# Shaping a minibinder for the N-terminal domain of DsbD

A cysteine in a surface loop is the landmark of this binding site. The target is a thiol:disulfide interchange protein from Oceanicaulis that contains a DsbD N-terminal domain, and the binder has 86 residues. All structures and binding effects here come from computation, and none is measured.

Target sequence: MRGNMVMSGSMSVRGGAAAVACAAAISAAAHAQPVNVEVVAPESVAPGTPFEIEVRVELERGWYLYAPTGVNAGQGLVETSVSMRDHEYAQFADARFPEPISFGAYDILTGEVVSLFQPVRFHPRTPSGDMLIRGMVEYQTCDGDTCLPPIEHPIRVLLRVED

Starting binder: QLSPEQGARLFKQVKEAVAKEIPQYAKKEIYFMPNMKNEKKAMYHFKDKETGEYEQVDAEFEGDVLKLKLKDGGKEKEIEVRREDQ

Predicted complex (target, then binder):
């Protein structure tokens, strides 16, 4: 890990800041990193009815992702992307990304939460039952001084298809 | 401050130069990490596709020349790339 939380050493025991008070330490340790990813989806959907999987990328102040405009990838940067594994009953449209902003020669996504939306629809004749939708979000985060290695975060959504 | 077009050209030049000078890097995925606070500095990541391990390499501009310090058999090797449009 580069820069060891950017505040190198001065914060010493990052993972164990409140080790004696275990309950508080659990929450603090979970948020020590500059990025947190949450995947949100409905618990159930009807066949044929469109819905979206939301990928919420929570960023600490000063951190950003690279938008999927092609401008960044040509220069060797890893652009944010969502890819879905083929599914027998599901159809996937192109993911939607927030409006990028220009930052130097690059197009970035920033904000406290960067929300990506993956449109999904089960075929109208999909039988009722539990369905597992799998995919991945790939991204790289930087703060202008330090970049973390690219990460592939799994999307794994279990939901019920029912009328 | 390079345009996106100049940046893309430079990235291609770096890939080619590194692969030529140290052929084992031809098999690695290469990523560029700009420094937005100091335009003279940059970093490259080289990822081994089989192991997933990353090697971080500092780079620095001196005028129109980008310099990278890579390891070749444990020995440091400096690769220089001059911007074509300069």

The target's cysteine, C147, lies between the small, polar G144 and D145 and the nonpolar L148, P149 and P150. The site also includes a stretch from G74 to V78 and the aromatic rings of F103 and Y106. Each design mutates the parent, meaning the best binder so far, and is compared with it.

## The first helix and the start of strand 1

The first design carries P4G in the binder's first helix, and predicted binding is far weaker. Proline rests against target V71 and A105, whereas glycine only grazes Q75 and A105. The binder shifts, and although its Y31 reaches target P150, its F32 loses L77. The proline ring probably supplies both a nonpolar contact and a stiff start to the helix.

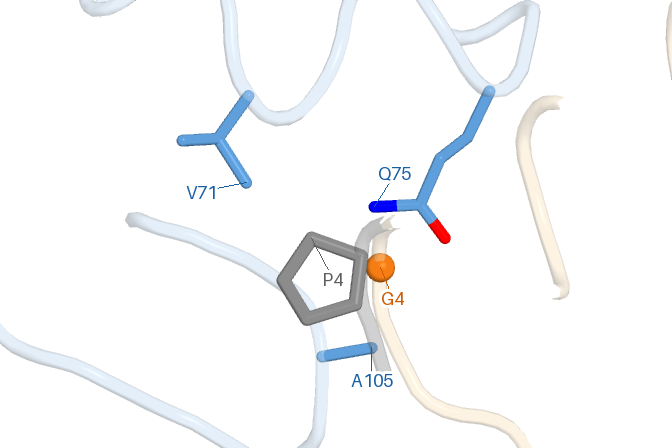
P4G beside target V71, Q75 and A105, with the old side chain in gray, the new one in orange and target residues in blue. Here and below, any dashes link polar atoms that lie close in one sampled model; only those that persist from model to model count as bonds in the text.

With Y31I, in strand 1, the design ranks better. Tyrosine lies against target V78, and isoleucine reaches both V78 and P150. As the pose adjusts, binder F32 gains contact with Q75 and a backbone hydrogen bond to Q140, and M33 meets L148, while N35 loses a hydrogen bond to D145. A compact, branched side chain favors strand geometry and seems to seat this strand more snugly. Y31I is carried forward in the new parent.

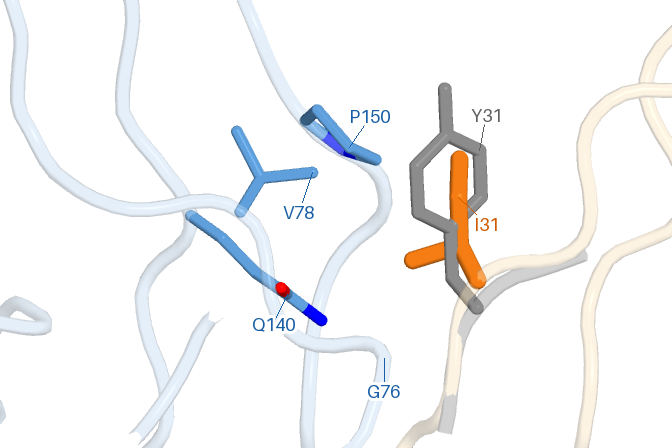
Y31I with target G76, V78, Q140 and P150.

Pairing A8G with F11L in the first helix sends computed binding far down. Position 8 skims target G74 and Q75 before and after, and leucine at 11 covers Q75 and G76 as phenylalanine does. The visible loss is next door, where binder F32 leaves Q75 and L77. Glycine may loosen the helix, or leucine may support F32 less well, but this design cannot separate the two.

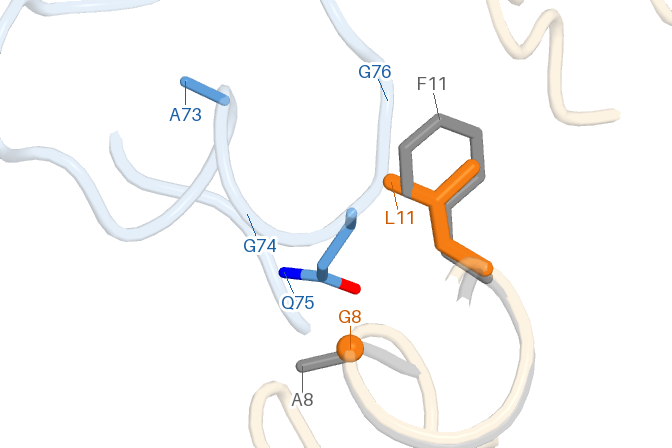
A8G and F11L near target A73, G74, Q75 and G76, with the old binder laid onto the new pose.

## Where strand 1 meets target G76

Next come L2F, near the binder's N terminus, and F32Y, in strand 1; together they rank worse. Either residue at position 2 only brushes target A105. Tyrosine keeps everything F32 has: side-chain contact with Q75, G76 and L77, and backbone hydrogen bonds to G76 and Q140. The contacts do not explain the decline.

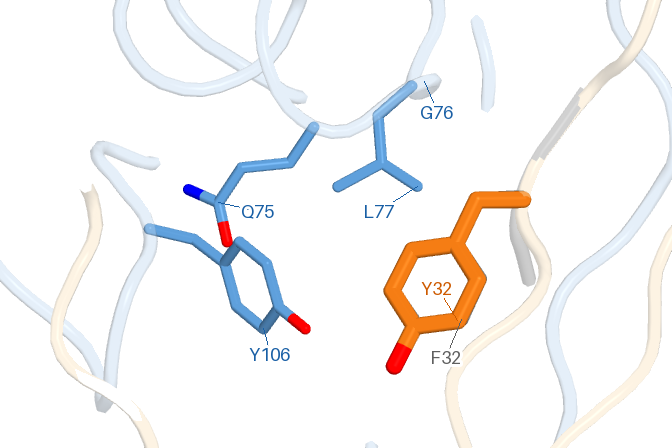
F32Y with target Q75, G76, L77 and Y106.

For L2V with F32G, predicted binding is much weaker. Position 2 again hardly meets the target. Glycine at 32 retains the backbone bond to target G76 but gives up the Q140 bond and all the ring's contacts. Nearby, binder M33 trades L148 for L77, P34 loses L77 and C147, and N35 gains hydrogen bonds to D145. Removing the side chain plausibly unsettles the strand, though L2V may contribute.

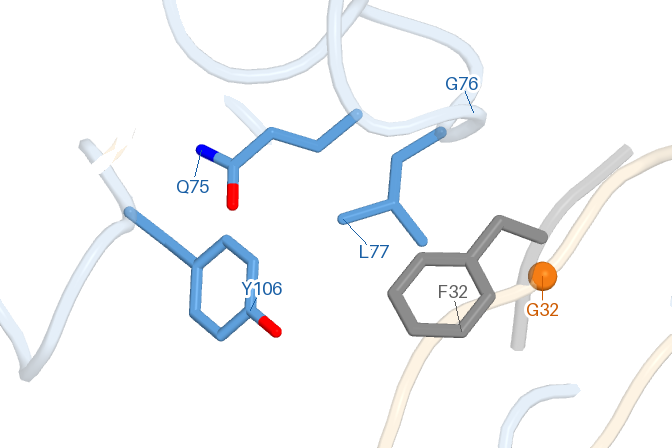
F32G with target Q75, G76, L77 and Y106.

Computed binding goes down when helix mutation F11Y accompanies F32R. Tyrosine at 11 keeps the contacts with target Q75 and G76. Arginine at 32 preserves both backbone bonds and adds a hydrogen bond to Y106, but no longer lies against Q75 or L77. The new bond may not repay that loss, or the added hydroxyl at 11 may carry its own cost.

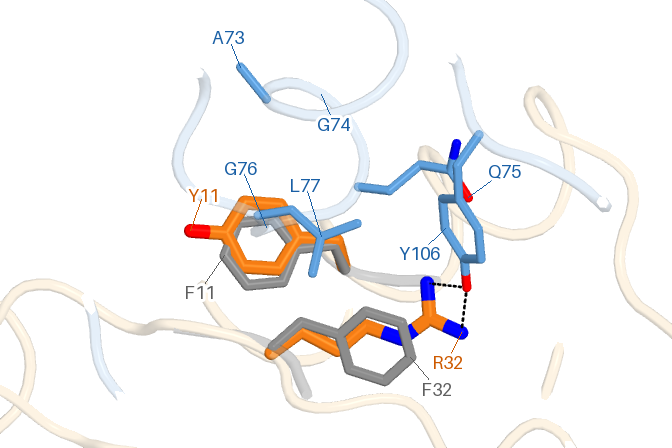
F11Y and F32R with target Q75, G76, L77 and Y106.

## Around the cysteine loop and along the helix

M43Q, in strand 2, ranks about level with the parent. Neither methionine nor glutamine touches the target consistently, which probably explains why a polar swap is tolerated. Binder M33 loses its contact with target L148 at no evident cost, and the parent stays as it is.

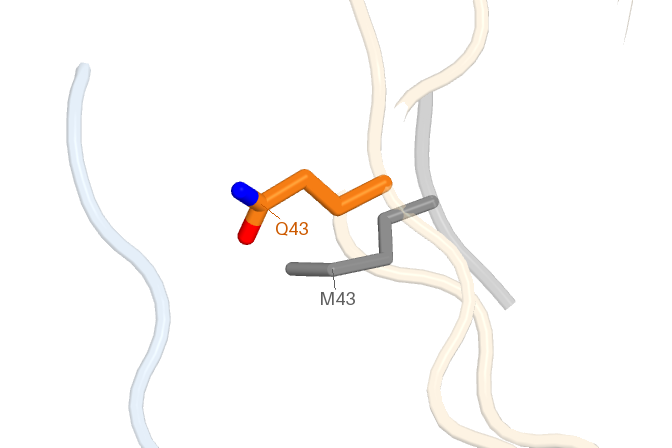
M43Q, with no target residue close enough to be drawn.

A design with A8D in the helix and M33E in strand 1 ranks far worse. Aspartate presses on target G74, which alanine only skims. Methionine at 33 spans C147, L148 and P149; glutamate keeps only C147, adding a hydrogen bond to its backbone. Binder F32 also loses Q75. Both mutations bring a negative charge to uncharged surface, and shedding water from either could be costly.

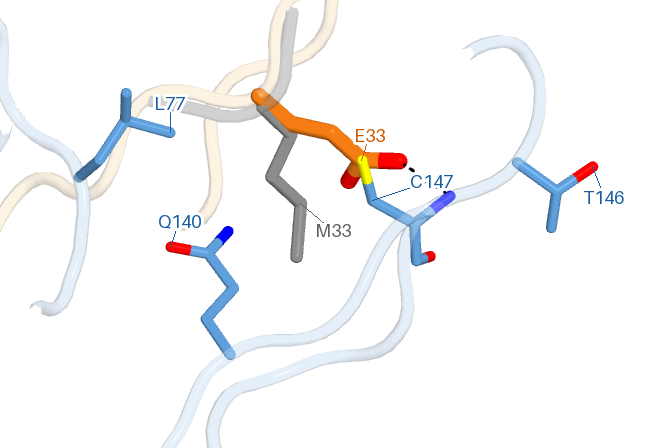
M33E with target L77, Q140, T146 and C147, with the old binder laid onto the new pose.

Combining P4Y with F32D makes predicted binding far weaker. The complex has no reliable predicted arrangement, so no new contacts can be read. A bulky ring replaces the proline at target V71 and A105, and a short acid replaces the phenylalanine over Q75, G76 and L77. Either could be responsible.

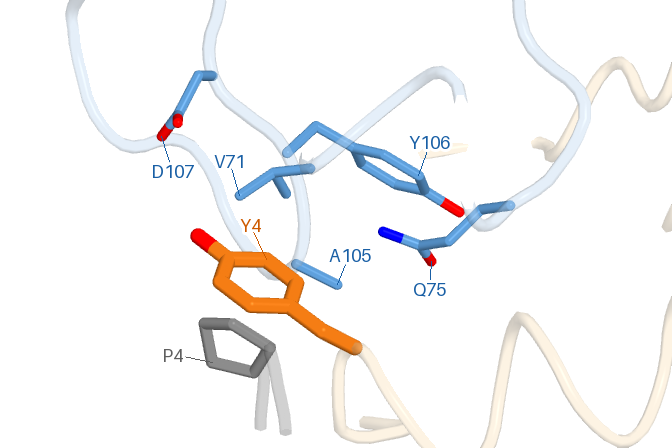
P4Y with target V71, Q75, A105 and Y106.

With A8H in the helix and P34E in the loop after strand 1, computed binding falls steeply. Again the binder cannot be placed with confidence. In the parent, A8 sits at the edge of target G74 and Q75, and P34 nestles among L77, Y106 and C147. Glutamate seems ill suited to that largely nonpolar spot, though the larger histidine might also crowd the helix.

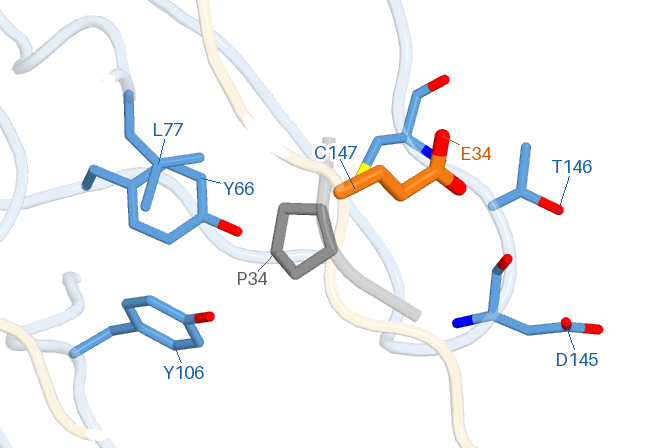
P34E among target Y66, L77, Y106 and C147, with the variant laid onto the parent's pose.

L2W and P4L together rank far below the parent. The prediction is too uncertain to show where either new side chain goes. The parent's L2 has little contact with target A105, while P4 sits against V71 and A105. Leucine preserves nonpolar character but not proline's shape or rigidity, which may matter, although the tryptophan cannot be excluded as a cause.

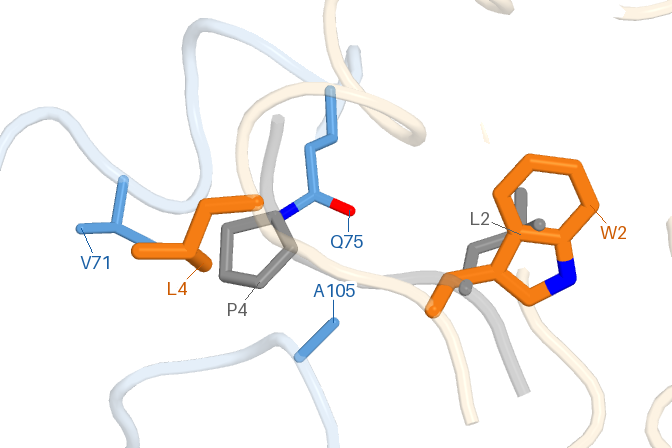
L2W and P4L near target V71, Q75 and A105.

On its own, P34A makes predicted binding much weaker. Of proline's three target partners, L77, Y106 and C147, alanine only grazes Y106. The binder moves: F32 loses Q75 and its bond to Q140, and M33 loses L148. New contacts from binder K37 to G144 and M43 to C147 do not compensate. Proline appears both to fill this spot and to hold the neighboring strand in position.

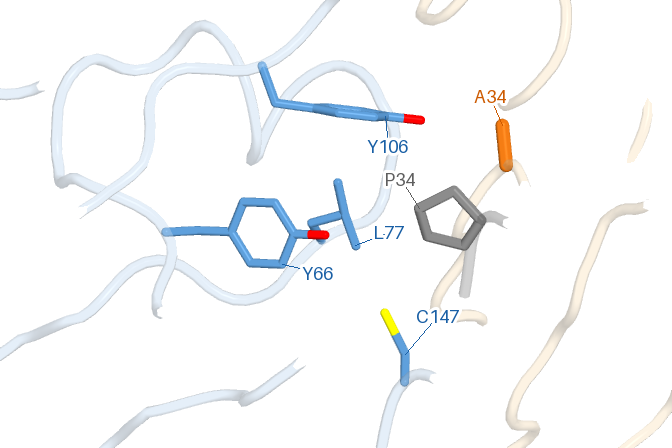
P34A with target Y66, L77, Y106 and C147.

When G7N in the helix joins M33A in strand 1, computed binding goes up. Glycine hardly reaches target Q75, whereas asparagine lies against it and hydrogen bonds to both Q75 and Y106. Alanine at 33 keeps C147 but relinquishes L148 and P149. Binder H45, in strand 2, now contacts L148 and bonds to the backbone of C147, perhaps using the room methionine leaves. Either mutation could account for the gain, and both pass into the new parent.

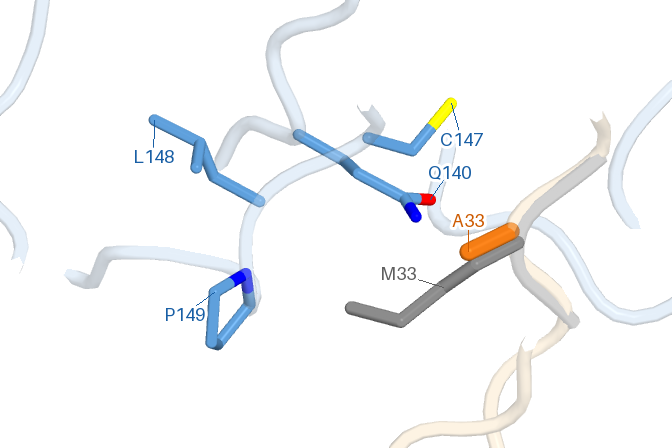
M33A with target Q140, C147, L148 and P149.

## The binder's loop and the strand leading into it

The loop mutations N35L and M36K yield a design that ranks far worse. Asparagine hydrogen bonds to both the side chain and backbone of target D145; leucine cannot, and only brushes G144, D145 and T146. Lysine at 36 keeps the backbone bond to G144, but lies against D145 and abandons methionine's aromatic partners, F103 and Y106. The loop loses a polar and a nonpolar match at once, so their shares in the decline are unknown.

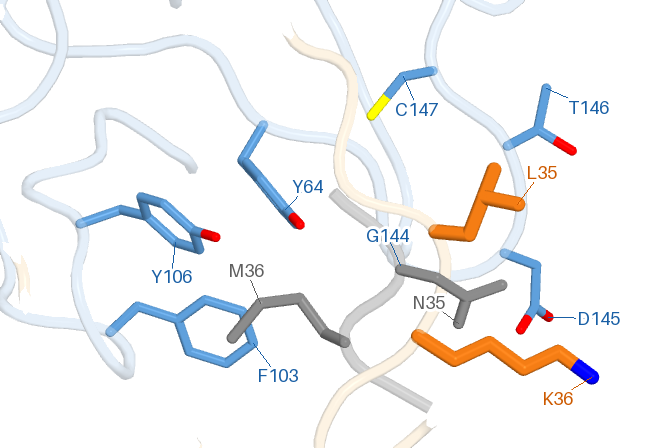
N35L and M36K with target F103, Y106, G144 and D145.

Predicted binding is about unchanged with F32Q in strand 1 and K37R in the loop. Glutamine keeps the backbone bonds to target G76 and Q140, and exchanges the ring's contacts with Q75 and L77 for a hydrogen bond to the Q75 backbone. Arginine, like lysine, bonds through its backbone to G144 and lies against D145; it loses side-chain contact with G144 but adds a bond to the D143 backbone. An aromatic ring at 32 thus seems dispensable in this setting, though arginine could be offsetting a loss. Neither mutation is retained.

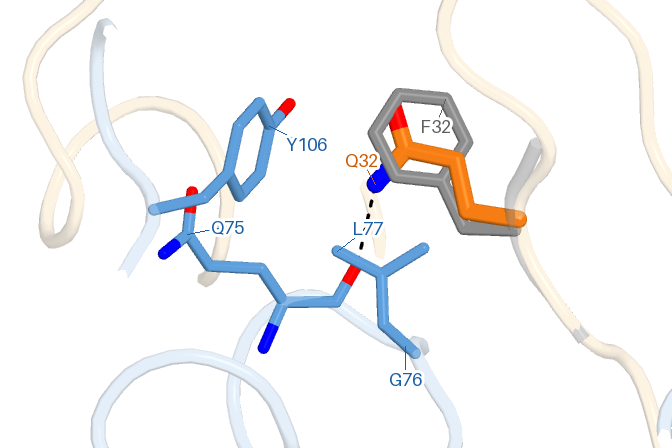
F32Q with target Q75, G76, L77 and Y106.

## What the target wants

The best design overall carries G7N, Y31I and M33A. It ranks far better than the starting binder, and its interface is predicted with confidence.

Final binder: QLSPEQNARLFKQVKEAVAKEIPQYAKKEIIFAPNMKNEKKAMYHFKDKETGEYEQVDAEFEGDVLKLKLKDGGKEKEIEVRREDQ

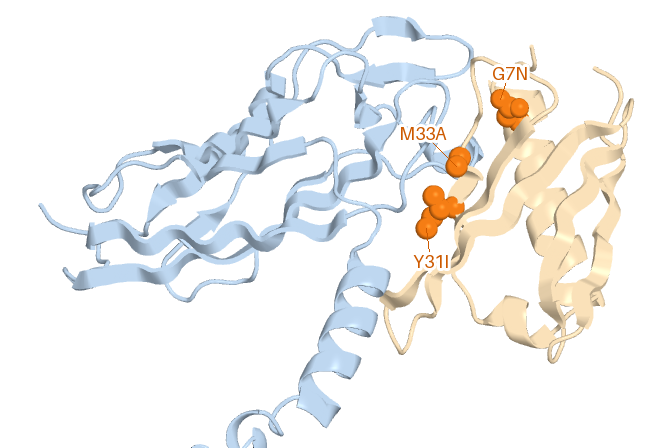
The final complex, with the target in pale blue, the binder in pale orange and side chains that differ from the start as orange spheres.

The predictions favor proline at binder position 4, against target V71 and A105, and at 34, among L77, Y106 and C147. They also favor isoleucine over tyrosine at 31, facing V78 and P150. Single mutations support all three preferences.

The remaining guidance rests on paired mutations. Binder position 32 should keep its backbone bonds to target G76 and Q140, with phenylalanine as its side chain, or glutamine when accompanied by K37R. Asparagine at 7, bonding to Q75 and Y106, is favored together with alanine at 33, beside C147. The helix does best with A8 and F11 retained. In the binder's loop, the predictions favor a hydrogen-bonding N35 at target D145, a nonpolar M36 against F103 and Y106, and a basic residue at 37. Binder H45 and Y54 cover the target's L148 to P150 stretch, but no substitutions test them.

Above all, the predictions argue against replacing either proline. Designs with glycine at binder position 8 or 32, or an acidic residue at 8, 32, 33 or 34, also rank far worse, although each of these carries a second mutation.